# Editing a minibinder against a bacterial cupin domain-containing protein

The target was a bacterial cupin domain-containing protein.

Target sequence: MEPTPQVTHHRWNDMPVDQLSDTIGRRLITGQDMMLAHVYLKKGAIVPRHQHINEQITYILEGALRFHLGDDAGEEVIVRAGEVLCIPSNVWHQAEALEDTLDVDVFSPPRQDWLDGSDAYLRQK

Starting binder sequence: QSLREQIEEAMEMVREIWNLTDRADVREWLRNQMEILRSYMEAVEAGDEEAMEEIRELMREIRSQLRGVRQWVRRQRRRERRRRGRRRR

Predicted complex (target, then binder):
């Protein structure tokens, strides 16, 4: 009944970018229990305040994101190239790109709203 | 399907998932989703057309998230049942 998971091999550059807005694009690779994403943010791009059950590990490869974390958005963290932020399930967060940024995110479980494109908070305003 | 029906269906899905798992992190998230869905139902009952238009978009995301979590929880249950079956005998 349940399909057998298969080994797959992917190259980011072979995949089209899903352009969510003028300033944010992404590419997704999804396993059964995890999702790996490349998120491309132009300087000044805003990821609005949100929360989700998915545990998130954010690894910045290029650029920098300013995060505001928690229920009152009072905790500020700037995550720069080479640095990692771990965001537990249900923690509110928002982000601003301080420069053009390549953000790698890992989610568990996978972001279903990203797979079917229902994530209104990132799409064109 | 009307916005009210979508909200009611989502509320039922919250209850379904709640009954499938004891995980504290999932149950915390489900409480948050129910609170949000109740606020949406209030806007519908008030006839707030501007709010209702925005809520239609937000409901697409909430329903997607609930389906995803339900699928994930169901998989965890199947894995746990197989592990228990091997251990109990």

All structures and binding outcomes here were computed predictions, not laboratory measurements.

## Design 1

R60K, E61S and Q65N changed the binder's third helix. R60 had grazed target S118, Q65 had rested against target D113, and E61 had contacted both, along with D119 and A120.

Predicted affinity was higher, making this the running best. S61 and N65 both hydrogen-bonded to target D113, and K60's backbone to target S118. Removing a negative charge beside an aspartate plausibly relieved repulsion, although no edit was tested alone.

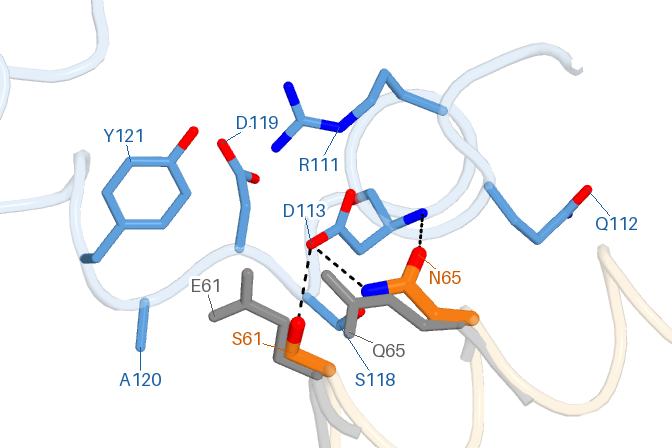
E61S and Q65N near target D113 and S118, with old side chains gray, new ones orange and target residues blue. Here and below, any dashes link polar atoms that lie close in one sampled model; the description keeps to bonds found in a majority of the models.

## Design 2

R67H, G68P and R78Q lay farther along that helix. R67 and G68 had lightly touched target D116 and Q112, respectively, while R78 had formed a salt bridge with target E2.

Computed binding went down sharply, and the edits were dropped. The binder could not be placed reliably. Proline was the natural suspect, since it lacks the backbone hydrogen that helical hydrogen bonding requires.

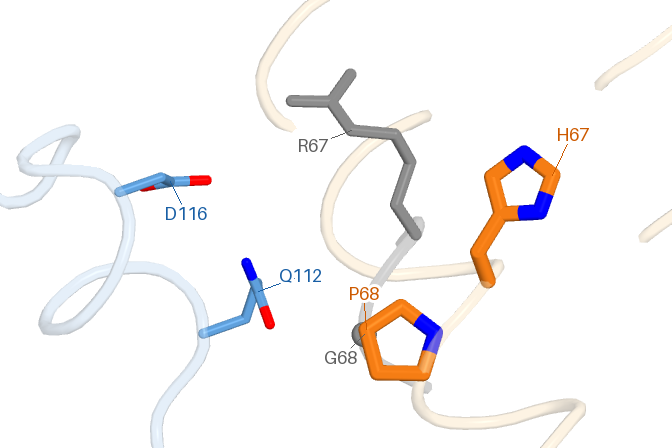
G68P and R67H near target Q112 and D116.

## Design 3

D25N and W29Y, in the second helix, accompanied S61Y. D25 and W29 had leaned on target I53, and S61 had hydrogen-bonded to target D113.

The combination was expected to hurt and was set aside. N25 bonded to target S89 and Y29 still met I53. Y61 lay against target D113 and Y121, but binder positions 61 and 65 lost their hydrogen bonds to D113, perhaps because the ring crowded that polar cluster.

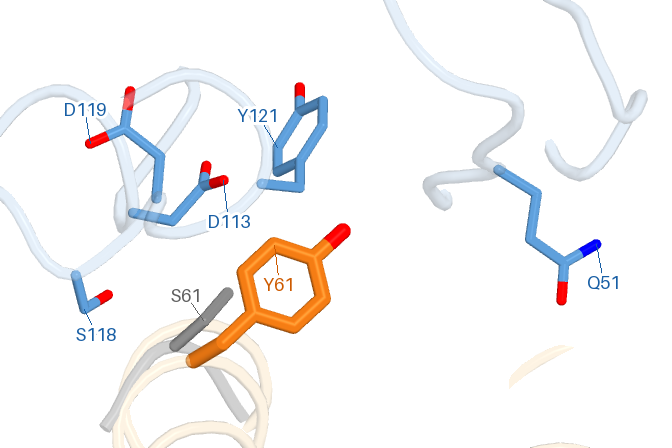
S61Y near target D113 and Y121.

## Design 4

V26I, S64Y and V69A came together. Both valines had brushed target I53, whereas S64 had hydrogen-bonded to target D116 and the backbone of Q112 and D113.

By the model, this design was far less likely to bind, so the running best stood. No trustworthy arrangement emerged. Tyrosine probably could not fit where serine had approached the target backbone, though the valine edits may have contributed.

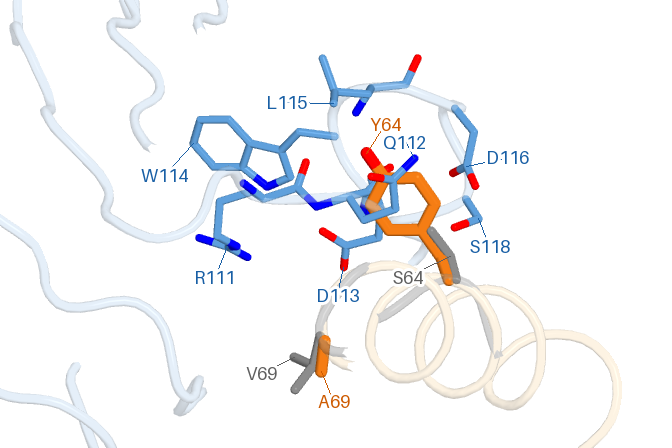
S64Y and V69A overlaid on the earlier pose, with target Q112, D113 and D116.

## Design 5

The single edit N32I replaced a second-helix asparagine that had only just reached target Q51.

It was computed to be favorable and was kept. I32 settled against Q51, and binder S61 packed more closely with target D113. Glutamine has a nonpolar stretch below its amide, which may have suited isoleucine.

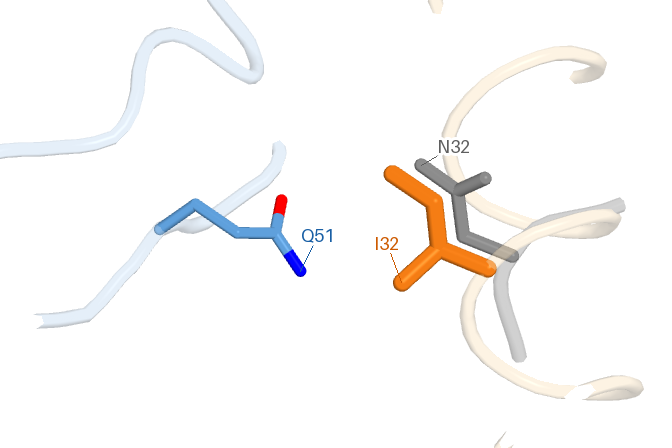
N32I beside target Q51.

## Design 6

This design combined E28L, G68N and W72F. E28 had hydrogen-bonded to target N90, G68 had skimmed target Q112, and W72 had lain against target P109.

Predicted affinity was much lower, and nothing was retained. Without a dependable pose, the cause stayed uncertain. A smaller ring may have covered the proline poorly, or position 68 may have had little room beyond glycine, which would also fit design 2.

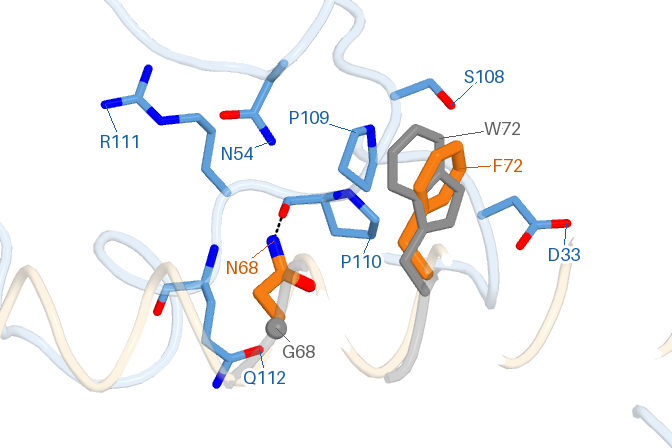
G68N and W72F near target P109 and Q112.

## Design 7

W29D exchanged a large aromatic side chain, which had rested on target I53, for a short acidic one.

Computed binding went up, giving a new running best. The binder shifted, with D29 touching target I53 and S89. Binder I32, I36 and L58 gained contacts with target N90, Q51 and H50, respectively, while binder D25 and E28 lost contacts. Removing bulk apparently let the helices settle differently.

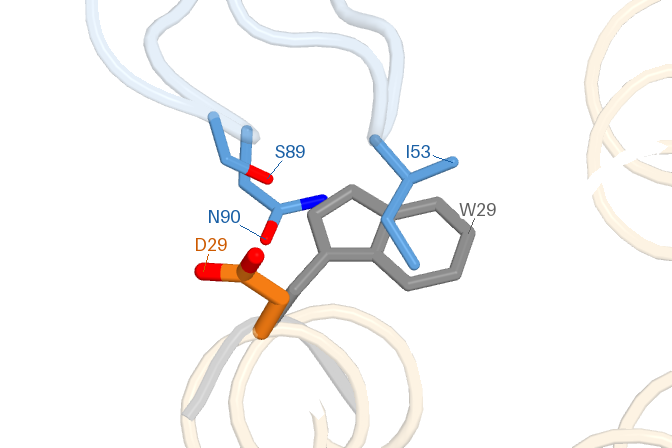
W29D near target I53, S89 and N90, with the old binder overlaid on the new pose.

## Design 8

L30E, I36T and Y40L all altered the second helix. I36 had pressed against target Q51, while L30 and Y40 had made glancing contact with target I53 and W92, respectively.

The set was computed to be strongly unfavorable and was discarded. The binder's placement became uncertain. Adding charge and polarity while removing a ring may have weakened packing within the binder or against the target.

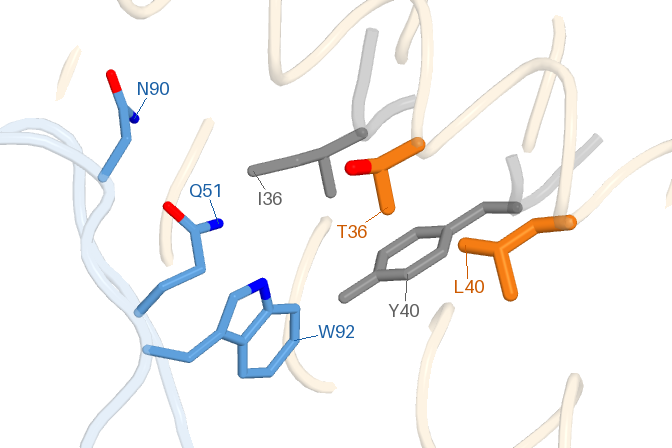
I36T and Y40L overlaid on the earlier pose, with target Q51 and W92.

## Design 9

E57Q, R78Y and R79L replaced binder residues that had formed salt bridges with target K125, E2 and D33, respectively.

The model rated this design less likely to bind, and it was not kept. Q57 made only faint contacts, Y78 lay against target E2, and L79 had no stable partner. Binder W72 and Q76 also lost contacts with target D33, suggesting that the cost arose around that aspartate.

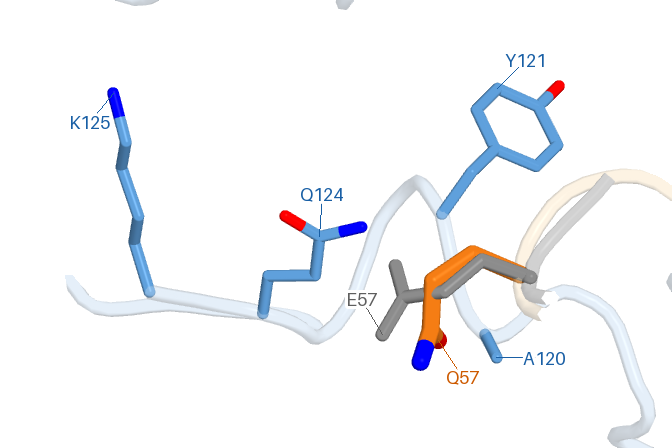
E57Q near target A120, Y121 and K125.

## Design 10

N19G changed a first-helix residue with no lasting target contact.

Predicted affinity was essentially unchanged, so N19 stayed. Glycine found no partner either, as might be expected away from the interface, although binder K60 gained packing against target S118.

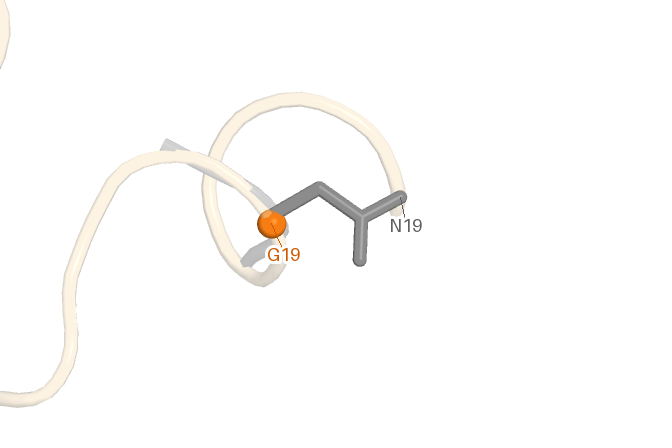
N19G, with no target residue close enough to draw.

## Design 11

L30N put a polar side chain in place of a leucine that had scarcely reached target I53.

This edit was expected to hurt, and leucine remained. N30 made no consistent target contact, and the binder moved, separating its D29, I36 and E57 from target S89, Q51 and K125. Leucine may have supported the binder's own helix packing, consistent with design 8.

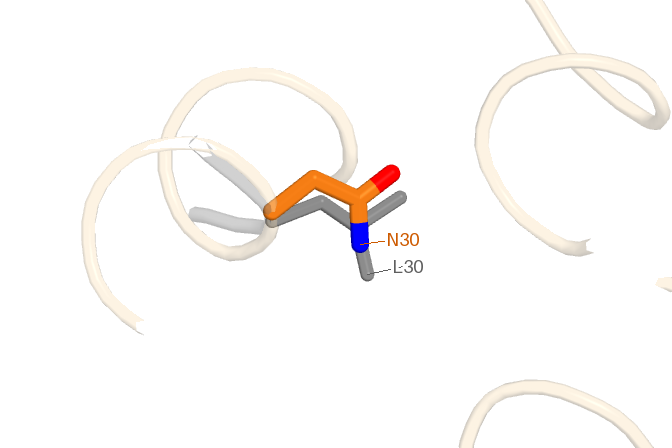
L30N, with the old binder overlaid on the new pose.

## Design 12

Y40F, E57D and R84N were introduced together. Y40 had grazed target W92, E57 had paired with target K125, and R84 had lacked a regular partner.

Computed binding rose, and all three edits entered the running best. F40 packed against target W92, D57 traded the salt bridge for contact with target A120 and Y121, and N84 remained unengaged. Closer packing at 40 or 57 was the likely reason, and the K125 pairing appeared dispensable.

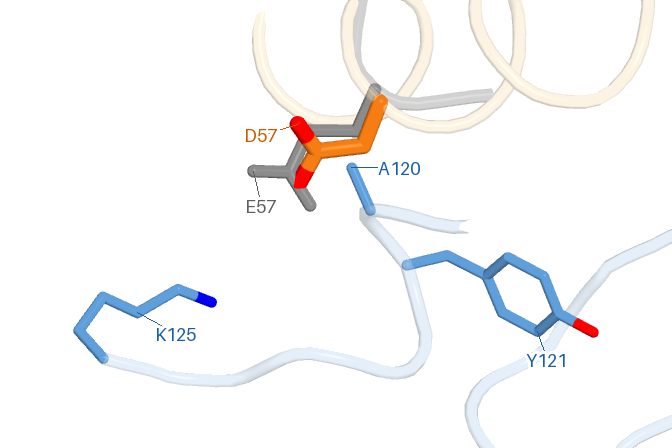
E57D near target A120, Y121 and K125.

## Design 13

K60Q removed the charge from a third-helix residue lying against target S118.

The edit was computed to be about neutral and was not adopted. Q60 kept the same contact amid some rearranged hydrogen bonds elsewhere, suggesting that charge mattered little here.

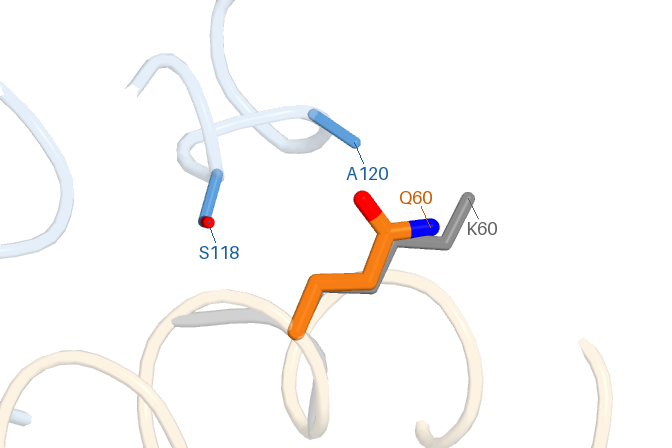
K60Q near target S118 and A120.

## Design 14

D29H, I36F and R75D spanned both contacting helices. D29 had met target I53, S89 and N90, I36 had touched target Q51, and R75 had contacted target E2 and Q32 while salt-bridging to D33.

Predicted affinity was far lower, leaving the running best in place. No convincing complex was obtained. Aspartate at 75 probably repelled the target's acidic patch, though the larger residues at 29 and 36 could also have interfered.

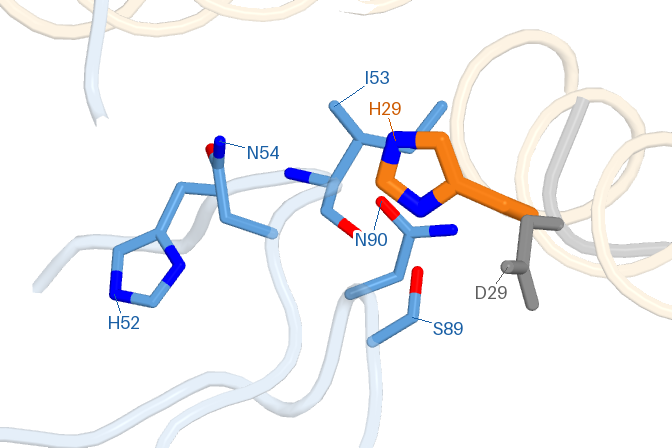
D29H overlaid on the earlier pose, with target I53, S89 and N90.

## Design 15

The edits were I36V, L66V and Q71I. I36 had sat against target Q51, while L66 and Q71 had brushed target I53 and Q112, respectively.

By the model, binding was about equally likely, and none was carried forward. V36 still met target Q51, V66 lost its faint contact, and I71 stayed marginal. Valine seemingly preserved the branched, nonpolar character useful at 36.

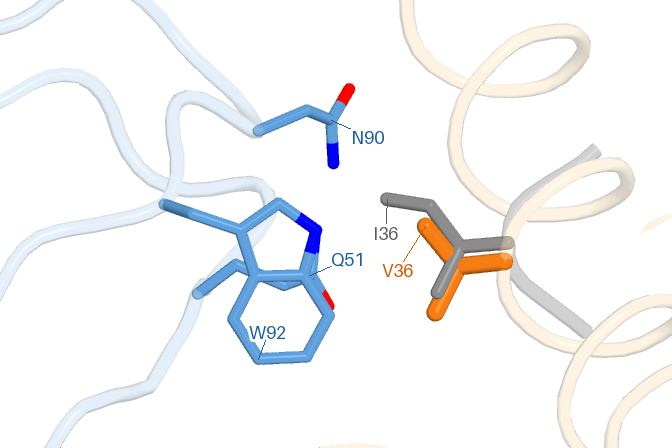
I36V near target Q51, N90 and W92.

## Design 16

R78Q, now alone, replaced the arginine paired with target E2.

Computed binding held roughly level, and R78 stayed. Q78 had no stable contact, and binder R79 lost its hydrogen bond to target Q32. The E2 bridge therefore seemed to add little, pointing toward the other edits in design 2.

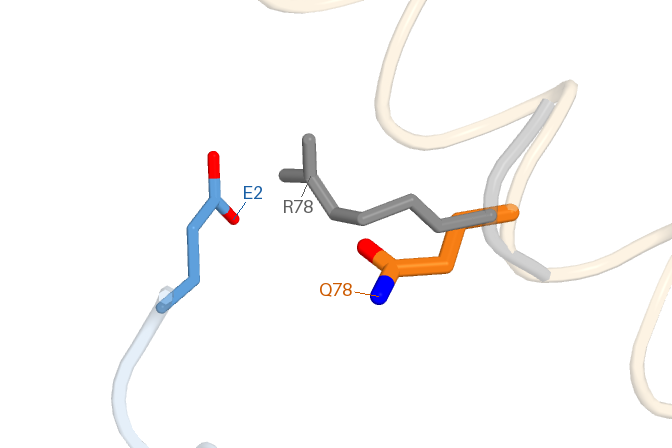
R78Q near target E2.

## What the predictions favored

Design 12 was best overall, with predicted affinity far higher than the start. It carried W29D, N32I, Y40F, E57D, R60K, E61S, Q65N and R84N.

Final binder sequence: QSLREQIEEAMEMVREIWNLTDRADVREDLRIQMEILRSFMEAVEAGDEEAMEEIRDLMKSIRSNLRGVRQWVRRQRRRERRRNGRRRR

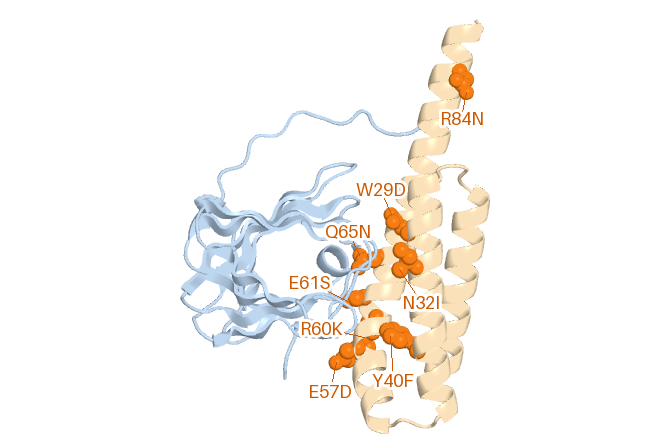
The final complex, with the target pale blue, the binder pale orange and changed side chains as orange spheres.

On the binder's second helix, the predictions favored a short aspartate at 29 beside target I53 and S89, branched nonpolar residues at 32 and 36 against target N90 and Q51, and an aromatic ring at 40 against target W92. Leucine was preferred at 30 despite its slight contact.

On the third helix, they favored small polar residues at 61, 64 and 65, hydrogen-bonding around target D113. Farther along, the best design kept W72 against target P109, and R75 and R79 paired with target D33. Charge at binder positions 60 and 78 appeared optional.

The predictions argued against polar residues at 30 and, less certainly because those edits came in groups, against bulk at 61 or 64, acidic residues at 61 or 75, replacing G68, and stripping away the contacts around target D33.